Student: How does a binder grip a loop that offers small nonpolar surfaces, exposed backbone and scattered charges? That is the problem at this site on an AMP-binding protein from Pseudomonadota.

The target is: MRGCSLFAGYLGNPQATAAAFTADGWFRTGDLASLDAEGNLRIAGRTKEIINRGGVKFNPLDVEHLLITHPAVEMCAIIPMPDPVLGERACCFVTLREGRQFGFRAMQEWLEKHAMSKVKWPERLEVIDAMPMTPTRKVIKSALVKELERRCYEAQQQQ

The starting helical minibinder is: SERIEREFYAIIAEFIRLLSFARRHDPELFRRARAAYRRFLDVYADHPDDEEAVEEAFREYKRALYLLRRAYREYEERRRRQ

Predicted structure:
């Protein structure tokens, strides 16, 4: 409970800083932030990028970084997908290098080969033809969530 | 610019969806549209102060979206008539 650090203020954004402080001095933003026991500021991953699978919270960044080392994978991004039992499960979107194939089993084999913790393994893999990106080359994960919803809806209509 | 970014964010989800359609139904349009998208991102990231180049690349990206929309509408009309 007490291991988190207080974020004293977000750079250049006094409105976010003012909105984020509580009466106890705890700070909350779109980015998870904390002060450790020595007072060092630590900014964790963004709250929208943390996956909560049945109470186990993890940042998928390590999985993303490992998957892009696979020879077939050009880009990779992991999003939470709603699950009625676990709350969230991880879904991985990839773009592939030209002429390459990469499926769910290949993903699992790569993660196992590199000893990635199984609780972090994506439980769904989707190949996408272009990654939705901001103009500054960051993946727009909300666009991937919409694409997943569309794919799930279309699959239901064809059954 | 803020205008270009706002427009870009408004259309990106539709663009990605229509790219997936084009890969299956019009591979030539798919390649052109994906290239236009990638070119805009490159120009914006690497030459943000070259306003003429950024505007031209964005115009090409929006034209690609127009062509994707048209191809999808034509496909939907043919499908309904069958």
């Amino acid at each position: 409970m007490r291991g988190c650090s207080l974020f004293a203020g977000y750079l250049g954004n006094p409105q976010a800083t003012a909105a984020a402080f509580t009466a106890d001095g705890w700070f909350r933003t779109g980015d998870l932030a904390s002060l450790d026991a020595e007072g060092n500021l630590r900014i964790a991953g963004r709250t929208k990028e943390i996956i909560n699978r049945g109470g186990v919270k993890f940042n998928p960044l390590d999985v993303e970084h490992l998957l892009i080392t696979h020879p077939a994978v050009e880009m990779c991004a992991i999003i939470p997908m709603p699950d009625p039992v676990l709350g969230e499960r991880a879904c991985c979107f990839v773009t592939l290098r030209e002429g390459r194939q990469f499926g769910f089993r290949a993903m699992q084999e790569w993660l196992e080969k590199h000893a990635m913790s199984k609780v972090k393994w994506p439980e769904r893999l989707e190949v996408i033809d272009a990654m939705p990106m901001t103009p500054t080359r960051k993946v727009i994960k909300s666009a991937l969530v919409k694409e997943l919803e569309r794919r799930c809806y279309e699959a239901q209509q064809q059954q | 610019s803020e205008r270009i970014e706002r427009e870009f964010y408004a259309i990106i989800a539709e663009f990605i969806r229509l790219l997936s359609f084009a890969r299956r139904h019009d591979p030539e349009l798919f390649r052109r549209a994906r290239a236009a998208y990638r070119r805009f991102l490159d120009v914006y990231a690497d030459h943000p102060d070259d306003e003429e180049a950024v505007e031209e690349a964005f115009r090409e990206y929006k034209r690609a979206l127009y062509l994707l929309r048209r191809a999808y509408r034509e496909y939907e009309e043919r499908r309904r008539r069958q």

Tutor: It has to match each kind of surface without burying polar groups unpaired. All structures and outcomes here are computed, and none is confirmed by experiment.

Student: In the first trial, is the binder's Leu41Trp variant predicted to bind more strongly?

Tutor: No, it appears to bind more weakly. Leu41, on helix 2, rests against target Met133. Tryptophan keeps that contact, reaches target Arg137 and hydrogen-bonds to the backbone of target Thr134, but binder Phe8 loses Thr134. The bulky ring may disturb neighbouring packing.

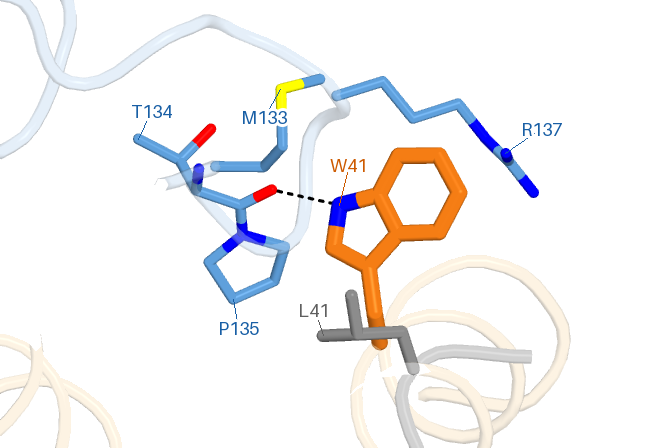
Leu41Trp, with the old side chain gray, the new one orange, and target Met133, Thr134, Pro135 and Arg137 blue. Only one of the repeated predictions is pictured each time, with dashes for its possible hydrogen bonds; the discussion ignores those that don't recur across predictions.

Student: Does Ile16Thr make the binder stick better?

Tutor: No, predicted binding is far worse. Ile16, on helix 1, lies against target Ile128, Ala130 and Pro132, while the variant cannot be placed reliably. Threonine is probably too small and polar for that patch.

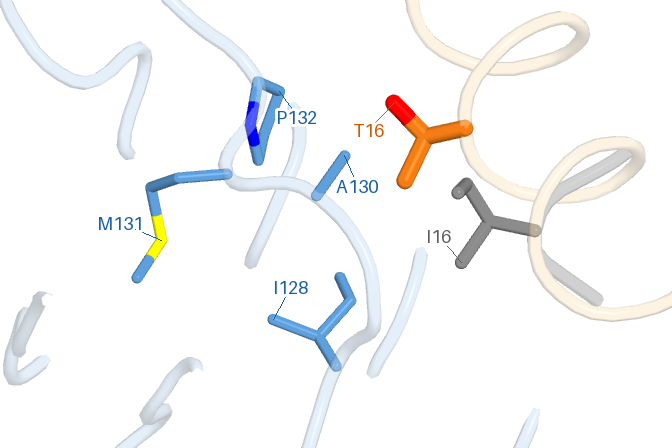
Ile16Thr beside target Ile128, Ala130 and Pro132.

Student: Does Tyr9Trp tend to improve or spoil binding?

Tutor: It is predicted to spoil it. On helix 1, Tyr9 touches target Thr134, Pro135 and Ile140. Tryptophan loses the proline, suggesting that its larger ring fits less well.

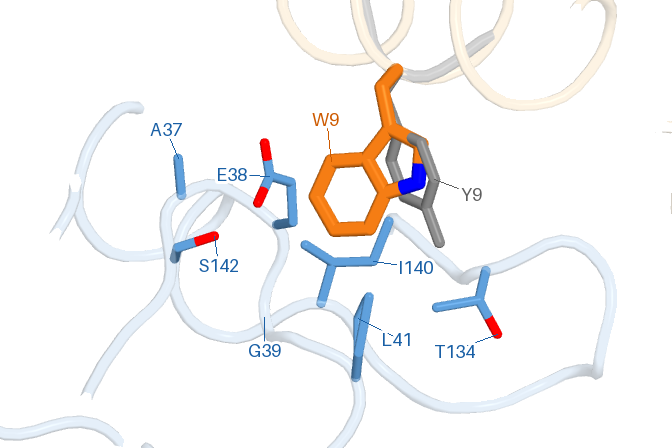
Tyr9Trp near target Thr134 and Ile140, with the old binder overlaid on the new pose.

Student: Does Tyr44Asn improve recognition of the target?

Tutor: No, modelled recognition worsens sharply. Tyr44, on helix 2, covers target Pro135, and with asparagine no convincing arrangement emerges. Aromatic faces suit proline rings, and a short amide probably cannot stand in.

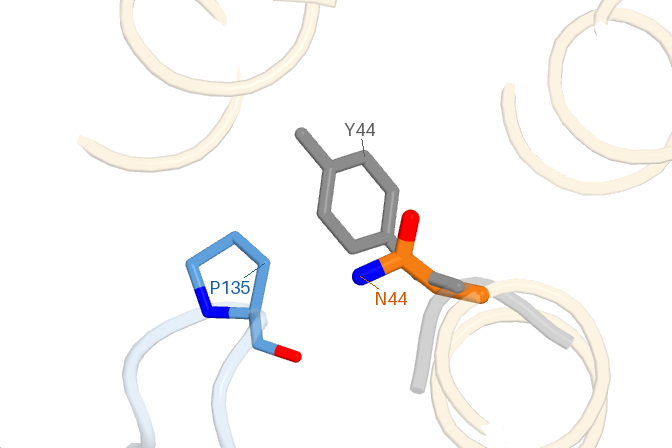
Tyr44Asn beside target Pro135, overlaid on the earlier pose.

Student: What does Glu5Phe/Ile12Val/Arg17Glu do to the strength of the complex?

Tutor: It weakens it, by prediction. Along helix 1, Phe5 gains packing against target Pro135, and Glu17 adds a salt bridge to target Arg150. However, the shorter Val12 only grazes target Pro132, where isoleucine sits snugly, and binder Phe8 loses target Met133. These losses may outweigh the gains, though no single substitution can be blamed.

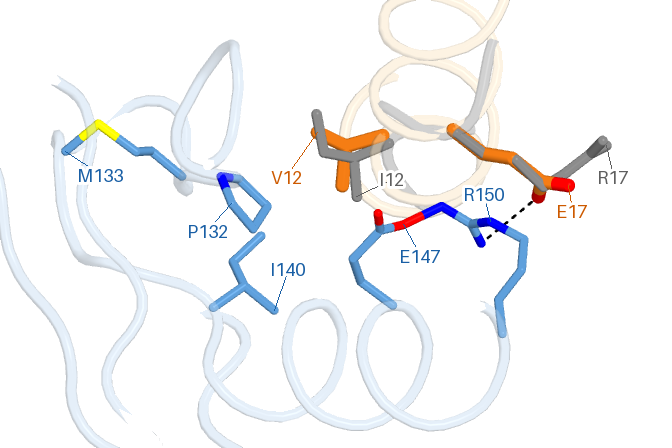
Ile12Val and Arg17Glu near target Pro132 and Arg150, with the old binder overlaid on the new pose.

Student: Is Ile16Arg/Leu41Ile/Asp42Asn predicted to bind more strongly?

Tutor: No, far more weakly, with no dependable placement. It puts charge at the nonpolar patch under Ile16, reshapes the side chain facing target Met133, and neutralizes the partner of target Arg137. Any of these could contribute.

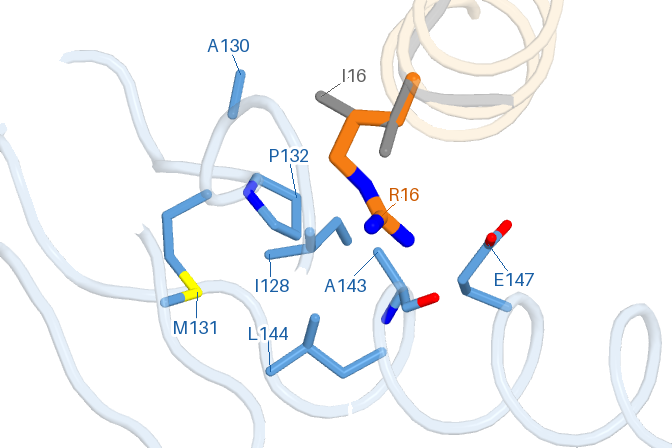
Ile16Arg near target Ile128, Ala130 and Pro132, overlaid on the earlier pose.

Student: Does Ile12Val/Ala33Gly/Leu41Val make it stick better?

Tutor: No, expected binding is much worse, and the docking becomes uncertain. The valines shorten side chains that meet target Pro132 and Met133. Ala33 has no consistent target contact, but glycine could loosen helix 2. These effects cannot be separated.

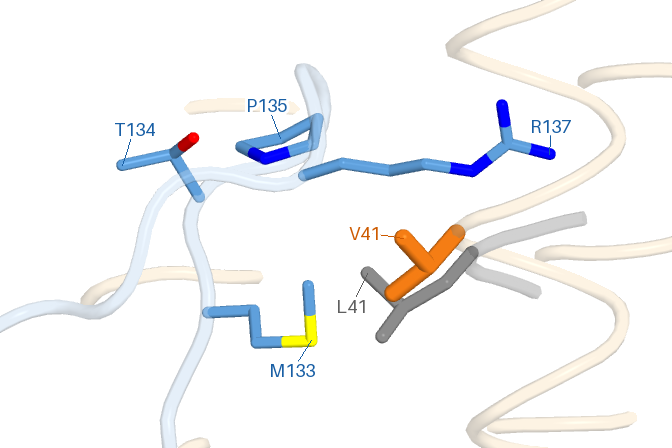
Leu41Val beside target Met133 and Arg137.

Student: Does Arg38Tyr improve or spoil binding?

Tutor: It greatly improves predicted binding and becomes the baseline. Arg38, on helix 2, pairs with target Glu74. Tyrosine instead lies against target Met75 and Ala130 and hydrogen-bonds to the backbone of target Met131. Binder Arg34 takes over the salt bridge and also bonds to the backbone of target Asp129, so the design seems to gain packing without sacrificing charge pairing.

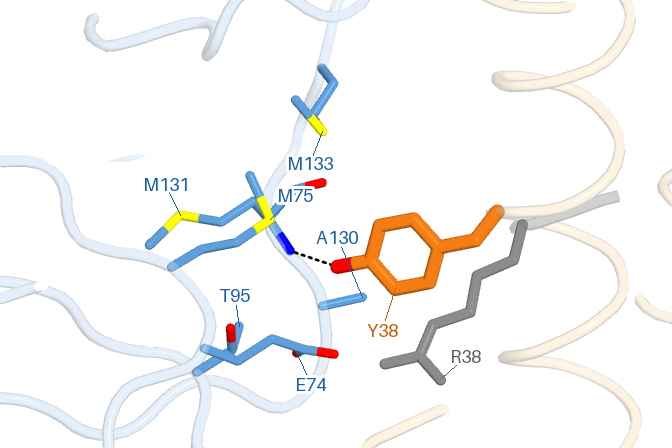
Arg38Tyr among target Glu74, Met75, Ala130 and Met131.

Student: Does Phe8Asn confer improved recognition?

Tutor: No, computed recognition is far worse. Phe8, on helix 1, contacts target Met133 and Pro135. The variant finds no trustworthy position, perhaps because that nonpolar cover is gone.

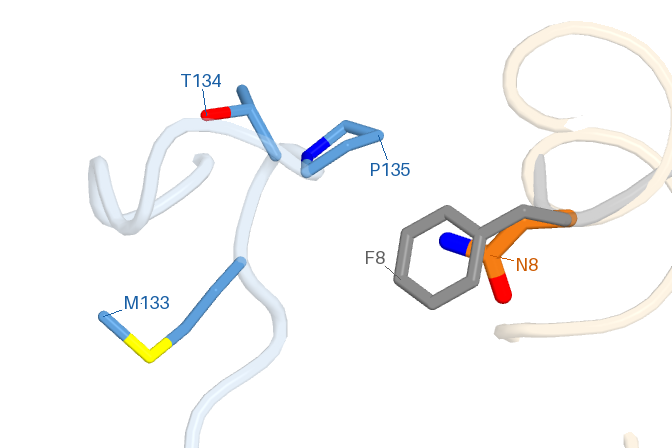
Phe8Asn near target Met133 and Pro135, overlaid on the earlier pose.

Student: What does Arg23Glu/Leu41Phe/Ala45Ile do to the complex?

Tutor: It is predicted to weaken it greatly, leaving its geometry unresolved. On helix 1, Arg23 forms a salt bridge with target Asp129, which glutamate would tend to repel. The larger helix 2 residues might also crowd target Met133 and Arg137.

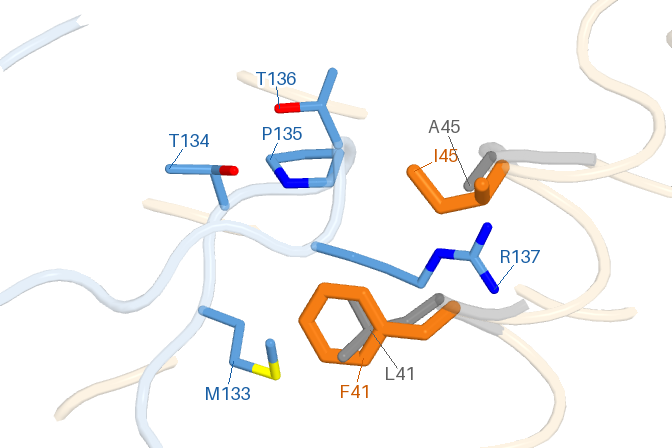
Leu41Phe and Ala45Ile near target Met133 and Arg137, overlaid on the earlier pose.

Student: Is Ala45Thr predicted to bind more strongly?

Tutor: No, more weakly. Alanine's contact with target Arg137 gives way to a hydrogen bond with the backbone of target Pro135. In this setting, that bond may not repay the lost packing.

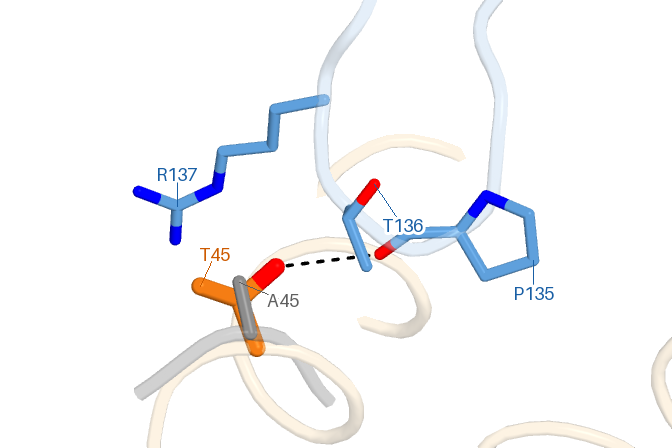
Ala45Thr beside target Pro135, Thr136 and Arg137.

Student: Does Phe8Asn/Asp42Arg/Ala45Thr make the binder stick better?

Tutor: Yes, predicted binding improves, and all three join the baseline. Asn8 hydrogen-bonds to the backbone of target Met133 and still touches target Pro135, while Thr45 meets target Thr136. Binder Glu5 and Phe40 gain contact with that proline as Tyr9 loses it. Target Arg137 loses its salt bridges to binder positions 42 and 46, but gains contact with Leu41.

Phe8Asn and Ala45Thr each hurt alone, so their effects depend on context. The interface may resettle around the loop, but Asp42Arg is never tried alone and cannot take the credit.

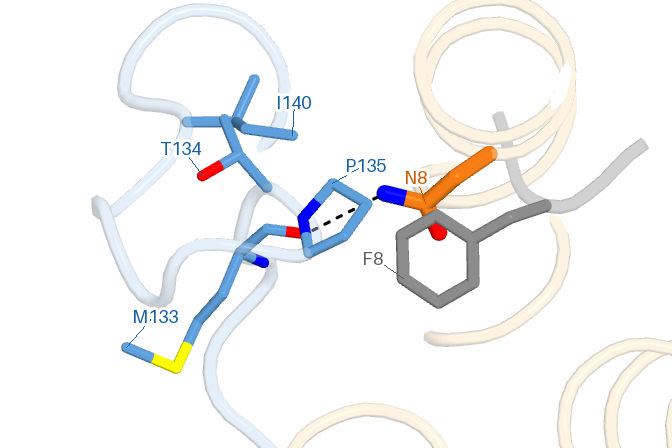
Phe8Asn beside target Met133, Thr134 and Pro135.

Student: Does Thr45Gln tend to improve or spoil binding?

Tutor: Neither, in the prediction, so threonine stays. Glutamine gives up target Thr136 and only brushes target Arg137, and binder Tyr44 also loses Thr136. Those contacts apparently matter little.

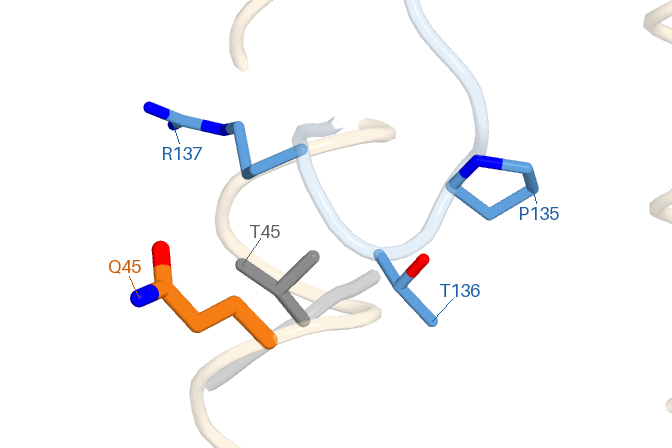
Thr45Gln near target Thr136 and Arg137.

Student: Does Leu19Ile improve recognition?

Tutor: No, modelled recognition is about the same, and leucine stays. On helix 1, isoleucine turns glancing contacts with target Asp129 and Ala130 into closer packing, and binder Ser20 hydrogen-bonds to that aspartate. The contacts don't explain why no benefit follows.

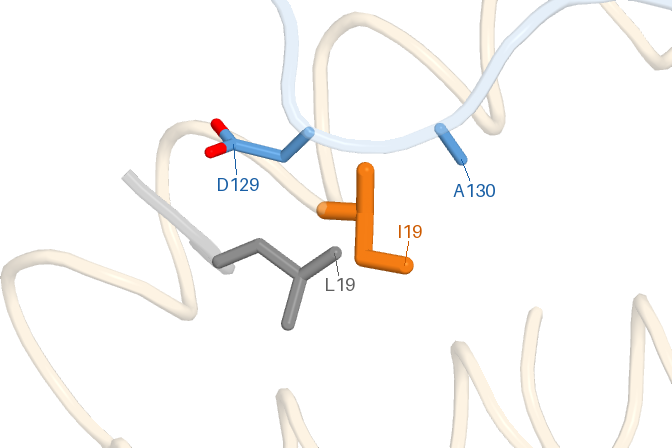
Leu19Ile beside target Asp129 and Ala130.

Student: What does Ile4Arg do to the strength of the complex?

Tutor: It weakens the predicted complex severely. Ile4, on helix 1, only skims target Pro135, but arginine meets target Ala23 in a shifted pose. Binder Asn8 leaves target Met133 and Pro135 for target Trp26, and binder Glu5 also loses the proline. The new contacts seem a poor exchange for the loop.

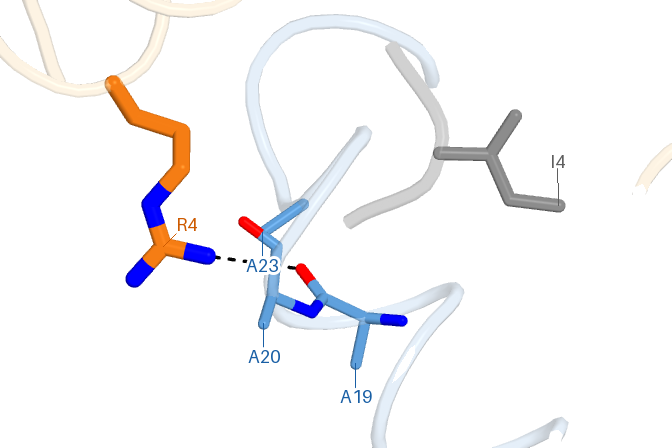
Ile4Arg near target Ala19, Ala20 and Ala23, with the old binder overlaid on the new pose.

Student: Is Arg17Ala predicted to bind more strongly?

Tutor: Yes, it appears to, and it is carried forward. Alanine keeps the contact with target Arg150, and binder Ala13 gains one with target Lys146. Removing a bulky positive side chain may let helix 1 settle against these positive residues. Glu17 also removes that charge, but its companion substitutions obscure its effect.

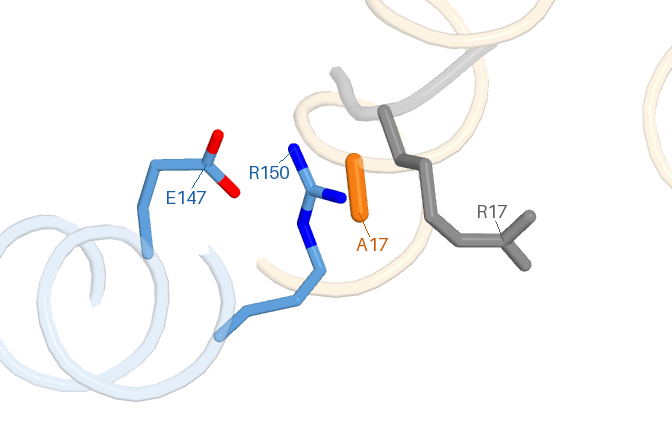
Arg17Ala beside target Glu147 and Arg150.

Student: Which design is best overall?

Tutor: The one carrying Phe8Asn/Arg17Ala/Arg38Tyr/Asp42Arg/Ala45Thr. It is predicted to bind far better than the start, with a confidently modelled interface.

Its sequence is: SERIERENYAIIAEFIALLSFARRHDPELFRRARAAYYRFLRVYTDHPDDEEAVEEAFREYKRALYLLRRAYREYEERRRRQ

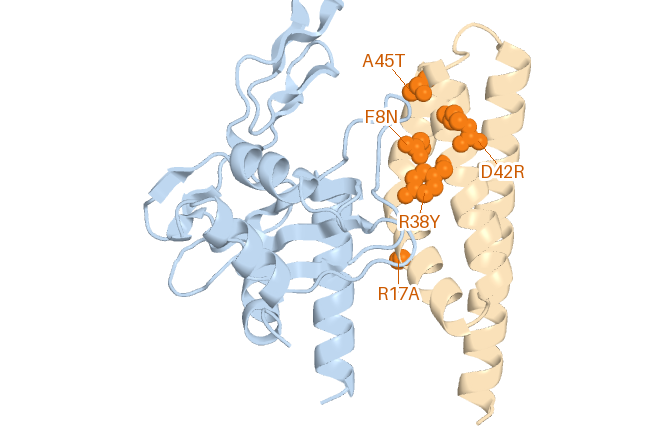
The final complex, with the target pale blue, the binder pale orange, and side chains that differ from the start as orange spheres.

Student: So what does this target want from a binder?

Tutor: The predictions favor closely fitted nonpolar side chains along its loop: binder Ile12 and Ile16 at target Pro132, Leu41 at target Met133, and the rings of Tyr44 and Tyr9 at target Pro135 and Ile140. They also favor tyrosine at binder position 38 and alanine at 17, facing target Arg150. In the best design, binder Arg34, Tyr37 and Asn8 hydrogen-bond to the loop's backbone, and Arg23 pairs with target Asp129.

Asn8 and Thr45 are favored as a set with Arg42, and disfavored singly. The predictions also argue against tryptophan at binder positions 9 or 41, small polar residues at 16 or 44, and arginine at 4.